Nanobody variants against the PH domain of TBC1 domain family member 2B

A lone tryptophan marked the site, sitting on a strand in a surface it shared with tyrosines, prolines and loop arginines. That surface belonged to our target, the PH domain of human TBC1 domain family member 2B.

Target sequence: PARLCGYLQKLSGKGPLRGYRSRWFVFDARRCYLYYFKSPQDALPLGHLDIADACFSYQGPDEAAEPGTEPPAHFQVHSAGAVTVLKAPNRQLMTYWLQELQQKRW

Starting nanobody: EVQLVESGGGLVQAGGSLRLSCAASGFIYRIFLMDWYRQAPGKQRVVVASIFYDGSTKYSNSVKGRFTISRDNAKNTVYLQMNSLKPEDTAVYYCAAYEFTRGGTVEDYWGQGTQVTVSS

All the structures and binding outcomes here came from computation, and none was measured. Residues were numbered sequentially along each chain, with no antibody scheme. Each mutant was made from the working design, the best so far, and compared with it.

Mutant 1. We began with Asp54His in the binder's CDR2. The starting nanobody had no reliable placement on the target, so the aspartate had no assignable contacts. The swap was computed to be unfavorable. The mutant could not be placed either, leaving no structural explanation.

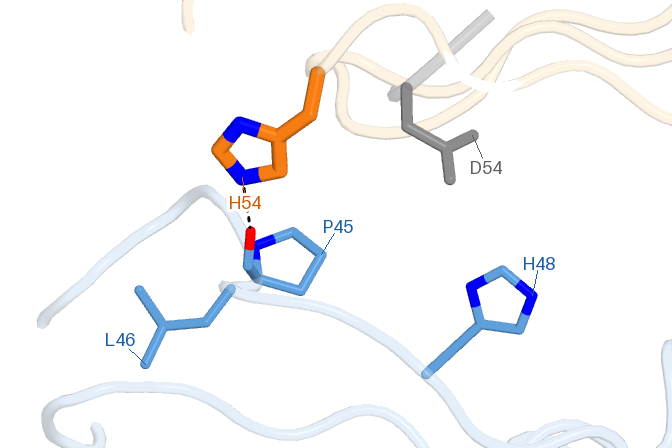
Asp54His near target Pro45, Leu46 and His48, with the old side chain gray, the new one orange and target residues blue. These views use one predicted model apiece and draw its polar contacts as dashes; the text follows the consensus of the predictions, so the two can differ.

Mutant 2. Leu33Ile changed a CDR1 leucine whose partners were likewise unknown. It too was computed to be unfavorable. Isoleucine moved the side chain's branch closer to the backbone, but no dependable interface showed why that mattered.

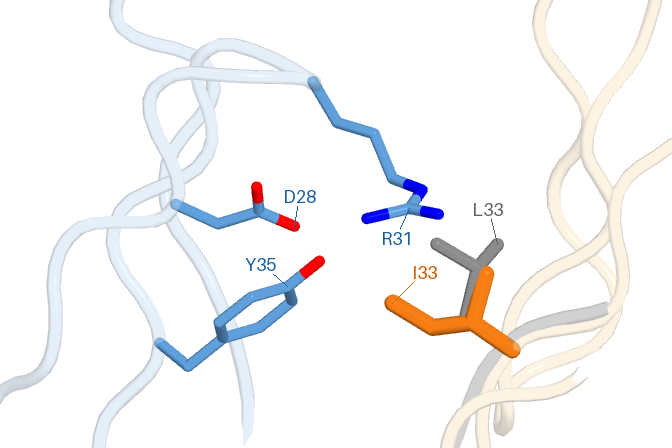
Leu33Ile with target Asp28, Arg31 and Tyr35.

Mutant 3. Phe100Tyr added a hydroxyl to a CDR3 ring with no established contacts. The swap was computed to be favorable, and this became the working design. The nanobody now settled into a defined position. Tyr100 lay against target Val26 and Phe37 and hydrogen-bonded to target Trp24 and the backbone of Pro40. The hydroxyl probably fixed the ring in place by meeting polar groups at the edge of a hydrophobic patch.

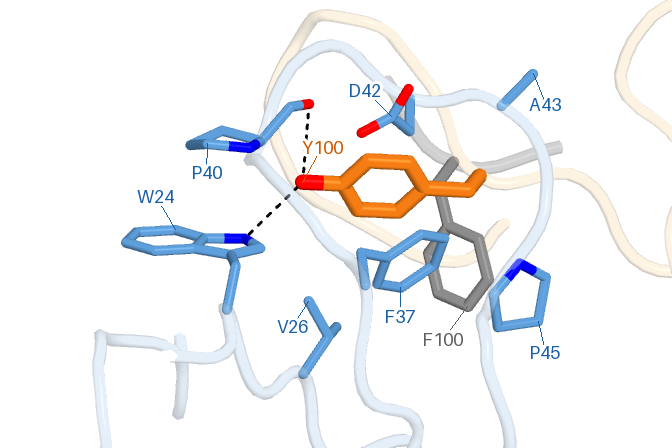
Phe100Tyr among target Trp24, Val26, Phe37 and Pro40.

Mutant 4. Lys58Tyr + Glu107Asp replaced a CDR2 lysine hydrogen-bonded to target His48 and a CDR3 glutamate that only grazed target Arg30. The pair was computed to be strongly unfavorable, and the binder's placement became uncertain. The shorter acid may have reached the arginine less well, but the two effects could not be separated.

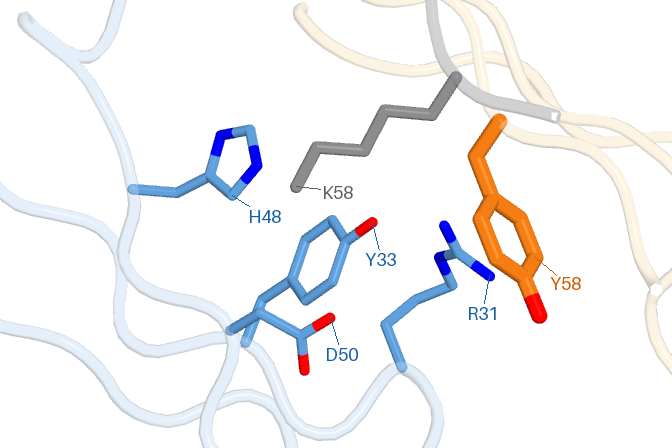
Lys58Tyr with target Arg31, Tyr33, His48 and Asp50.

Mutant 5. Tyr98Trp enlarged a CDR3 ring that rested against target Arg31. This was computed to be unfavorable, with no trustworthy arrangement of the complex. Perhaps the bulkier indole did not fit beside the arginine.

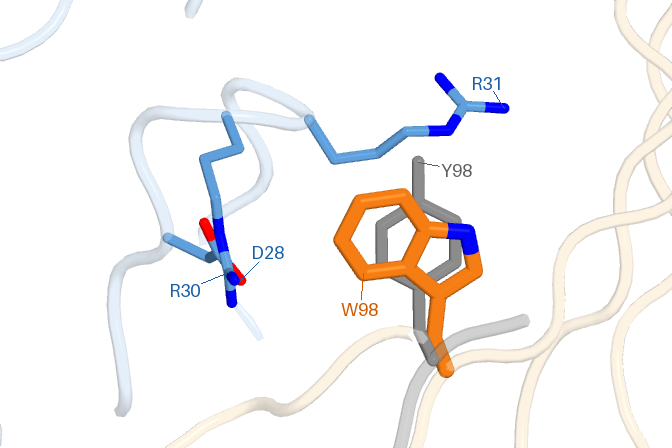
Tyr98Trp beside target Asp28, Arg30 and Arg31.

Mutant 6. Arg30Phe changed the binder's own Arg30, in CDR1, which touched target Ala43. Computed to be highly unfavorable, it left the nanobody without a clear position. A flexible, positive side chain may have suited that target loop, which included Asp42, better than a rigid hydrophobic ring.

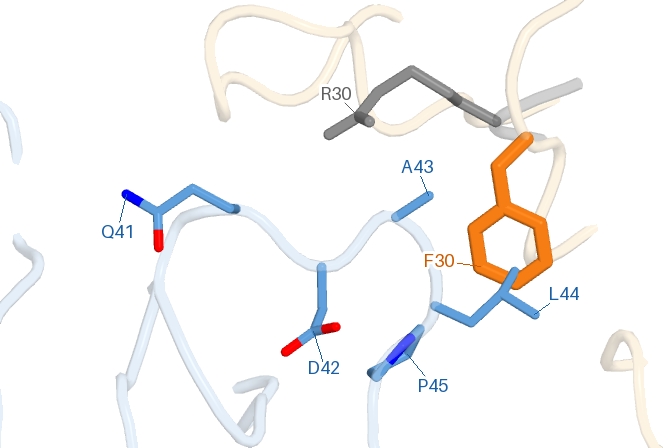
Arg30Phe overlaid on the earlier design's pose, near target Gln41, Asp42 and Ala43.

Mutant 7. Arg30Tyr + Leu33Asn altered two CDR1 residues, the arginine against target Ala43 and the leucine against target Tyr33. Together they were computed to be strongly unfavorable, and no reliable interface remained. Either another ring at binder position 30 or a polar amide in place of the leucine could have been responsible.

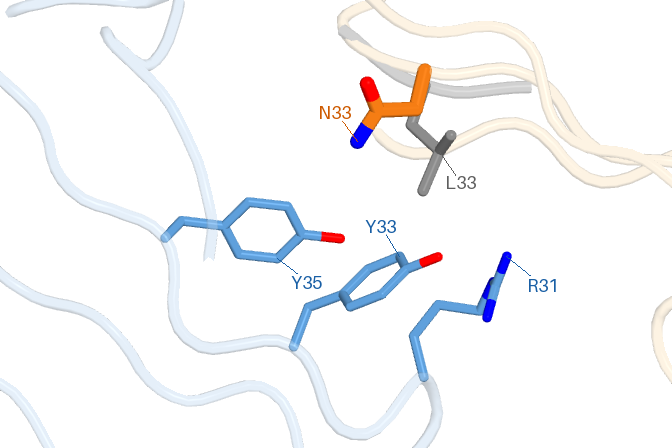
Leu33Asn overlaid on the earlier design's pose, with target Arg31, Tyr33 and Tyr35.

Mutant 8. Tyr29Asp + Lys58Tyr replaced a CDR1 tyrosine with no persistent target contact and the lysine bonded to target His48. This combination was computed to be strongly favorable, and both swaps entered the working design. Neither new residue touched the target consistently, so contacts did not explain the gain. The lysine's hydrogen bond was evidently dispensable here. Lys58Tyr had also appeared in mutant 4, but neither swap was tried alone, and the credit stayed with the pair.

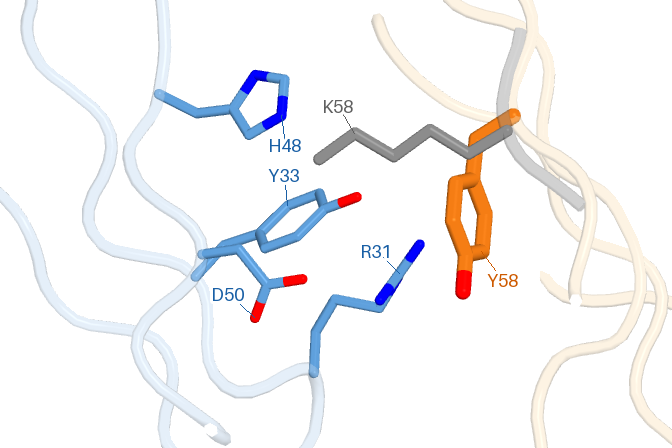
Lys58Tyr near target Arg31, Tyr33, His48 and Asp50.

Mutant 9. Tyr53Ser removed a CDR2 ring that leaned on target Leu44 and hydrogen-bonded to the backbone of Pro45. The change was computed to be very unfavorable, and the binder could no longer be placed with confidence. Serine kept a hydroxyl but probably lacked the reach and packing surface of tyrosine.

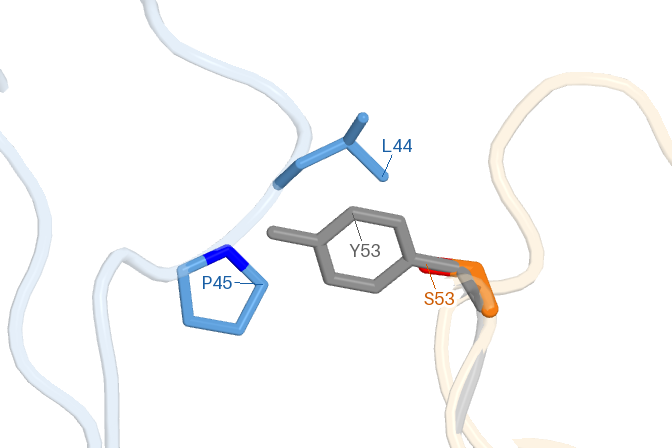
Tyr53Ser overlaid on the earlier design's pose, beside target Leu44 and Pro45.

Mutant 10. Phe52Asp changed the neighboring CDR2 residue, whose ring lay against target Tyr33 and His48. It was computed to be strongly unfavorable, yielding no dependable complex. A small charged group was presumably a poor substitute against those two rings, offering less packing and costing more to withdraw from water.

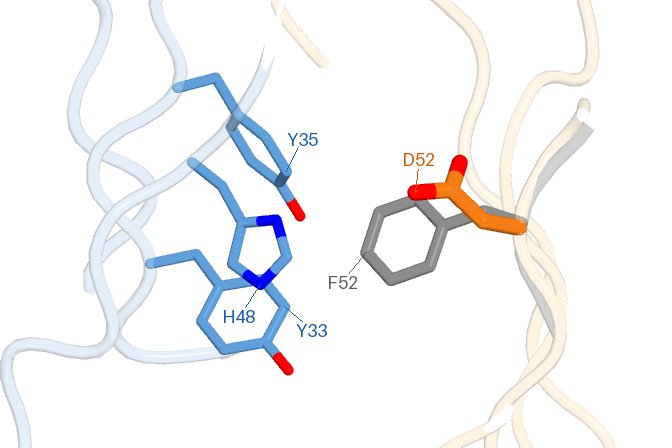
Phe52Asp overlaid on the earlier design's pose, with target Tyr33, Tyr35 and His48.

Mutant 11. Ser50Gln + Thr105Ser lengthened a CDR2 residue hydrogen-bonded to target Arg31 and trimmed a CDR3 residue touching target Arg3. The result was computed to be highly unfavorable, with the binder's position unresolved. Glutamine may have crowded Arg31, or the missing methyl may have reduced packing against Arg3.

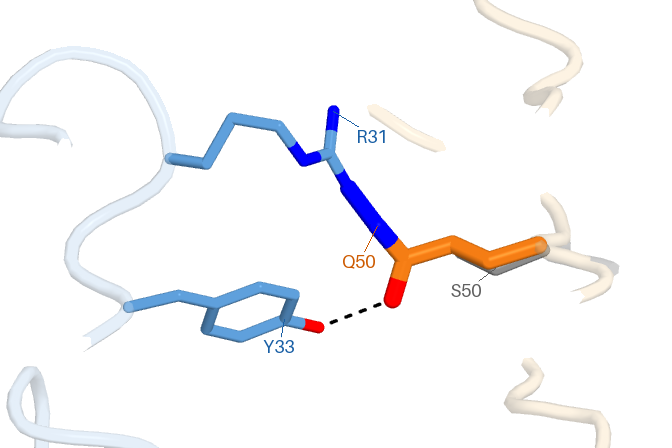
Ser50Gln beside target Arg31 and Tyr33.

Mutant 12. Leu33Ile + Ser50Ile replaced the leucine against target Tyr33 and the serine bonded to target Arg31. These swaps were computed to be strongly unfavorable, and no clear interface emerged. Isoleucine at 50 could not supply the serine's side-chain hydrogen bond, though Leu33Ile had fared poorly alone in mutant 2 and may have contributed.

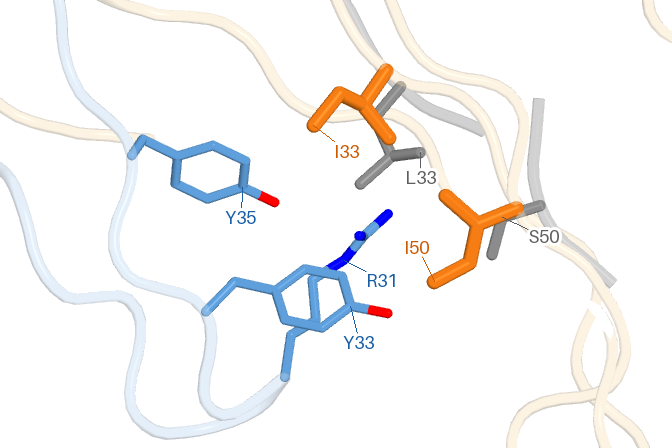
Leu33Ile + Ser50Ile with target Arg31, Tyr33 and Tyr35.

Mutant 13. Tyr100Leu exchanged the tyrosine that now contacted target Val26, Phe37, Pro40, Asp42 and Ala43, with hydrogen bonds to Trp24 and the Pro40 backbone. The swap was computed to be unfavorable. Leucine still touched target Phe37, Pro40 and Ala43 but made neither bond. Elsewhere, binder Phe32 and Tyr53 gained packing against target Phe37 and Pro45, respectively. The binder's backbone gained a hydrogen bond from Gly104 to target Trp24 and lost one from Val106 to target Arg30. As with phenylalanine, hydrophobic bulk alone seemed unable to match the tyrosine.

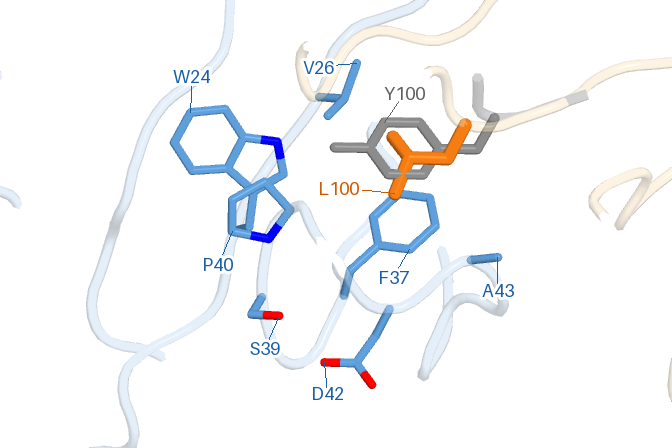
Tyr100Leu among target Trp24, Val26, Phe37, Pro40 and Ala43.

Mutant 14. Phe32Ile replaced a CDR1 ring resting on target Tyr35 and Pro45. It was computed to be favorable and joined the working design. Isoleucine kept both partners while the surrounding contacts shifted. Binder Leu33 now reached target Arg31. Binder Tyr53 gained packing against target Tyr35 and Pro45, giving up its Leu44 contact and its bond to the Pro45 backbone, and binder Val106 lost touch with target Tyr35. The smaller side chain may have made room for Tyr53 to settle differently.

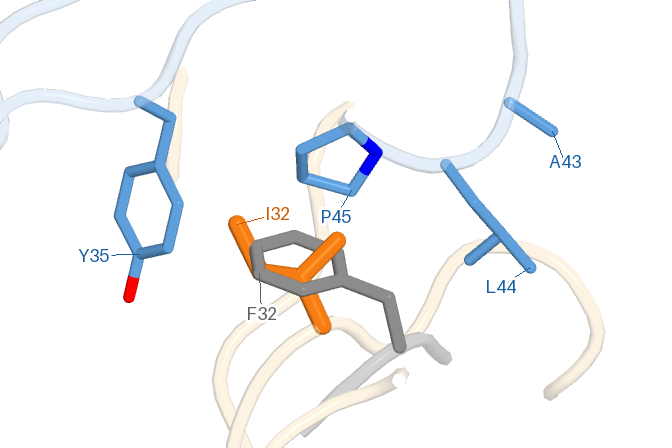
Phe32Ile with target Tyr35, Ala43, Leu44 and Pro45.

Mutant 15. Val106Leu extended a CDR3 residue that touched target Asp28 and hydrogen-bonded through its own backbone to target Arg30. The extension was computed to be unfavorable. Yet leucine kept both interactions and added target Val26, while binder Arg30 gained a hydrogen bond to the backbone of target Asp42. The contacts did not explain this result, a reminder that a busier interface need not be a better one.

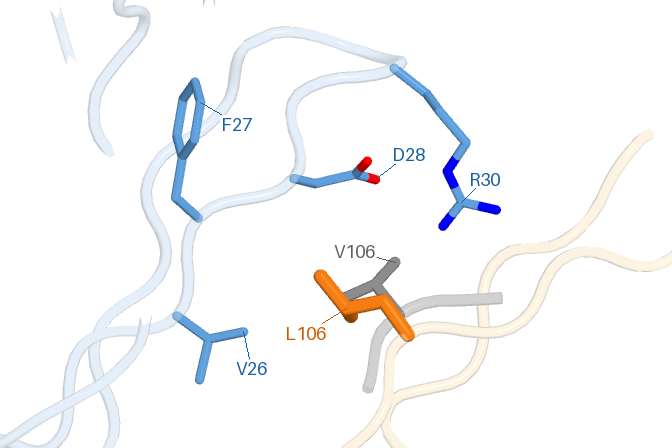
Val106Leu near target Val26, Phe27, Asp28 and Arg30.

Mutant 16. Tyr53Ser returned in a changed setting. The tyrosine now lay against target Tyr35, Pro45, Gly47 and His48, hydrogen-bonding to the backbones of the latter two and to the histidine's side chain. Again the swap was computed to be strongly unfavorable, with no secure placement. Serine was probably too short to span these partners.

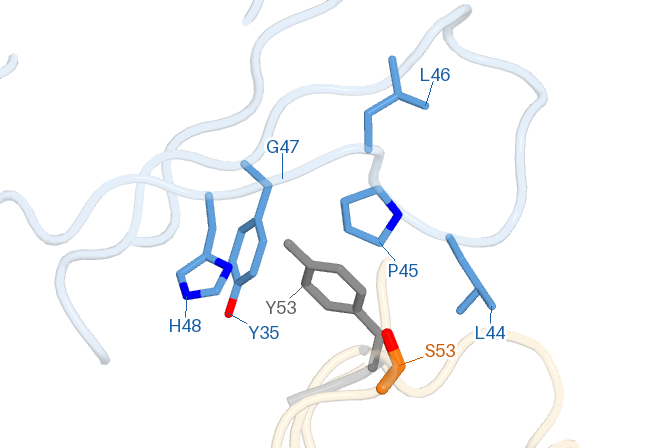
Tyr53Ser overlaid on the earlier design's pose, with target Tyr35, Pro45, Gly47 and His48.

Mutant 17. Tyr53Leu + Glu107Asp replaced that same tyrosine and shortened the glutamate, which by now formed a salt bridge with target Arg30. The pair was computed to be highly unfavorable, leaving the complex ill defined. Leucine lacked the ring and hydroxyl, and aspartate may have strained the salt bridge. Both readings fitted earlier mutants, but neither was isolated here.

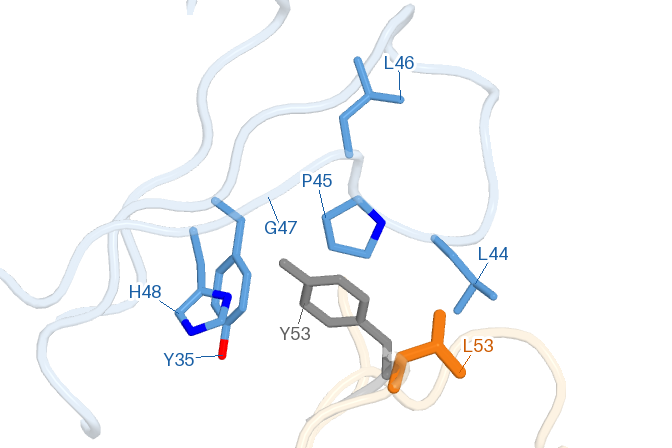
Tyr53Leu overlaid on the earlier design's pose, near target Tyr35, Pro45, Gly47 and His48.

The best design overall was mutant 14, carrying Tyr29Asp + Phe32Ile + Lys58Tyr + Phe100Tyr. It was computed to be far more favorable than the start, and its interface was predicted with confidence.

Final sequence: EVQLVESGGGLVQAGGSLRLSCAASGFIDRIILMDWYRQAPGKQRVVVASIFYDGSTYYSNSVKGRFTISRDNAKNTVYLQMNSLKPEDTAVYYCAAYEYTRGGTVEDYWGQGTQVTVSS

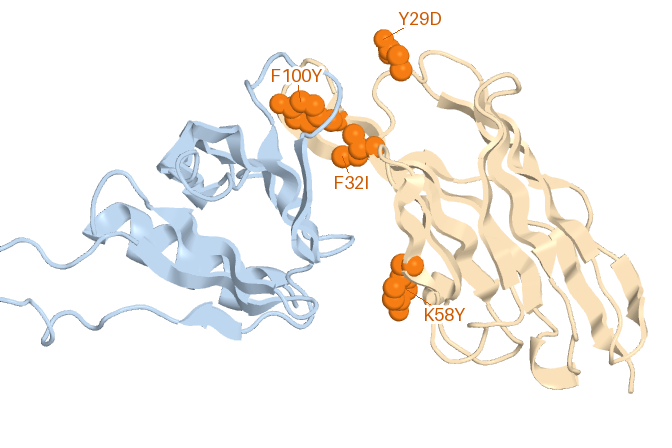
The whole final complex, with the target pale blue, the binder pale orange and side chains that differ from the start as orange spheres.

So what did this target want from a binder? The predictions favored tyrosines at binder positions 100 and 53, each combining ring packing with hydrogen bonds, one by target Trp24 and the other by target Gly47 and His48. They favored hydrophobic cover for target Tyr33 and Tyr35, supplied by binder Phe52, Leu33 and Ile32, the last preferred over phenylalanine. Binder Asp29 and Tyr58 were favored as a pair, without lasting contacts.

The target's arginines held much of the remaining modelled interface. Target Arg31 met binder Ser50, Tyr98 and framework Val47, and formed a salt bridge with binder Asp35. Target Arg30 paired with binder Glu107 and Asp108, while target Arg3 met binder Thr105 and the Gly103 backbone. Acidic partners thus appeared to suit Arg30 and Arg31, although none of those acids was varied alone.

The predictions argued against giving up the rings at binder positions 52, 53 and 100, making binder Arg30 aromatic, moving the branch of Leu33, or enlarging Tyr98 or Val106. On the weaker evidence of paired swaps, they also favored keeping a small serine at 50 and the full reach of glutamate at 107.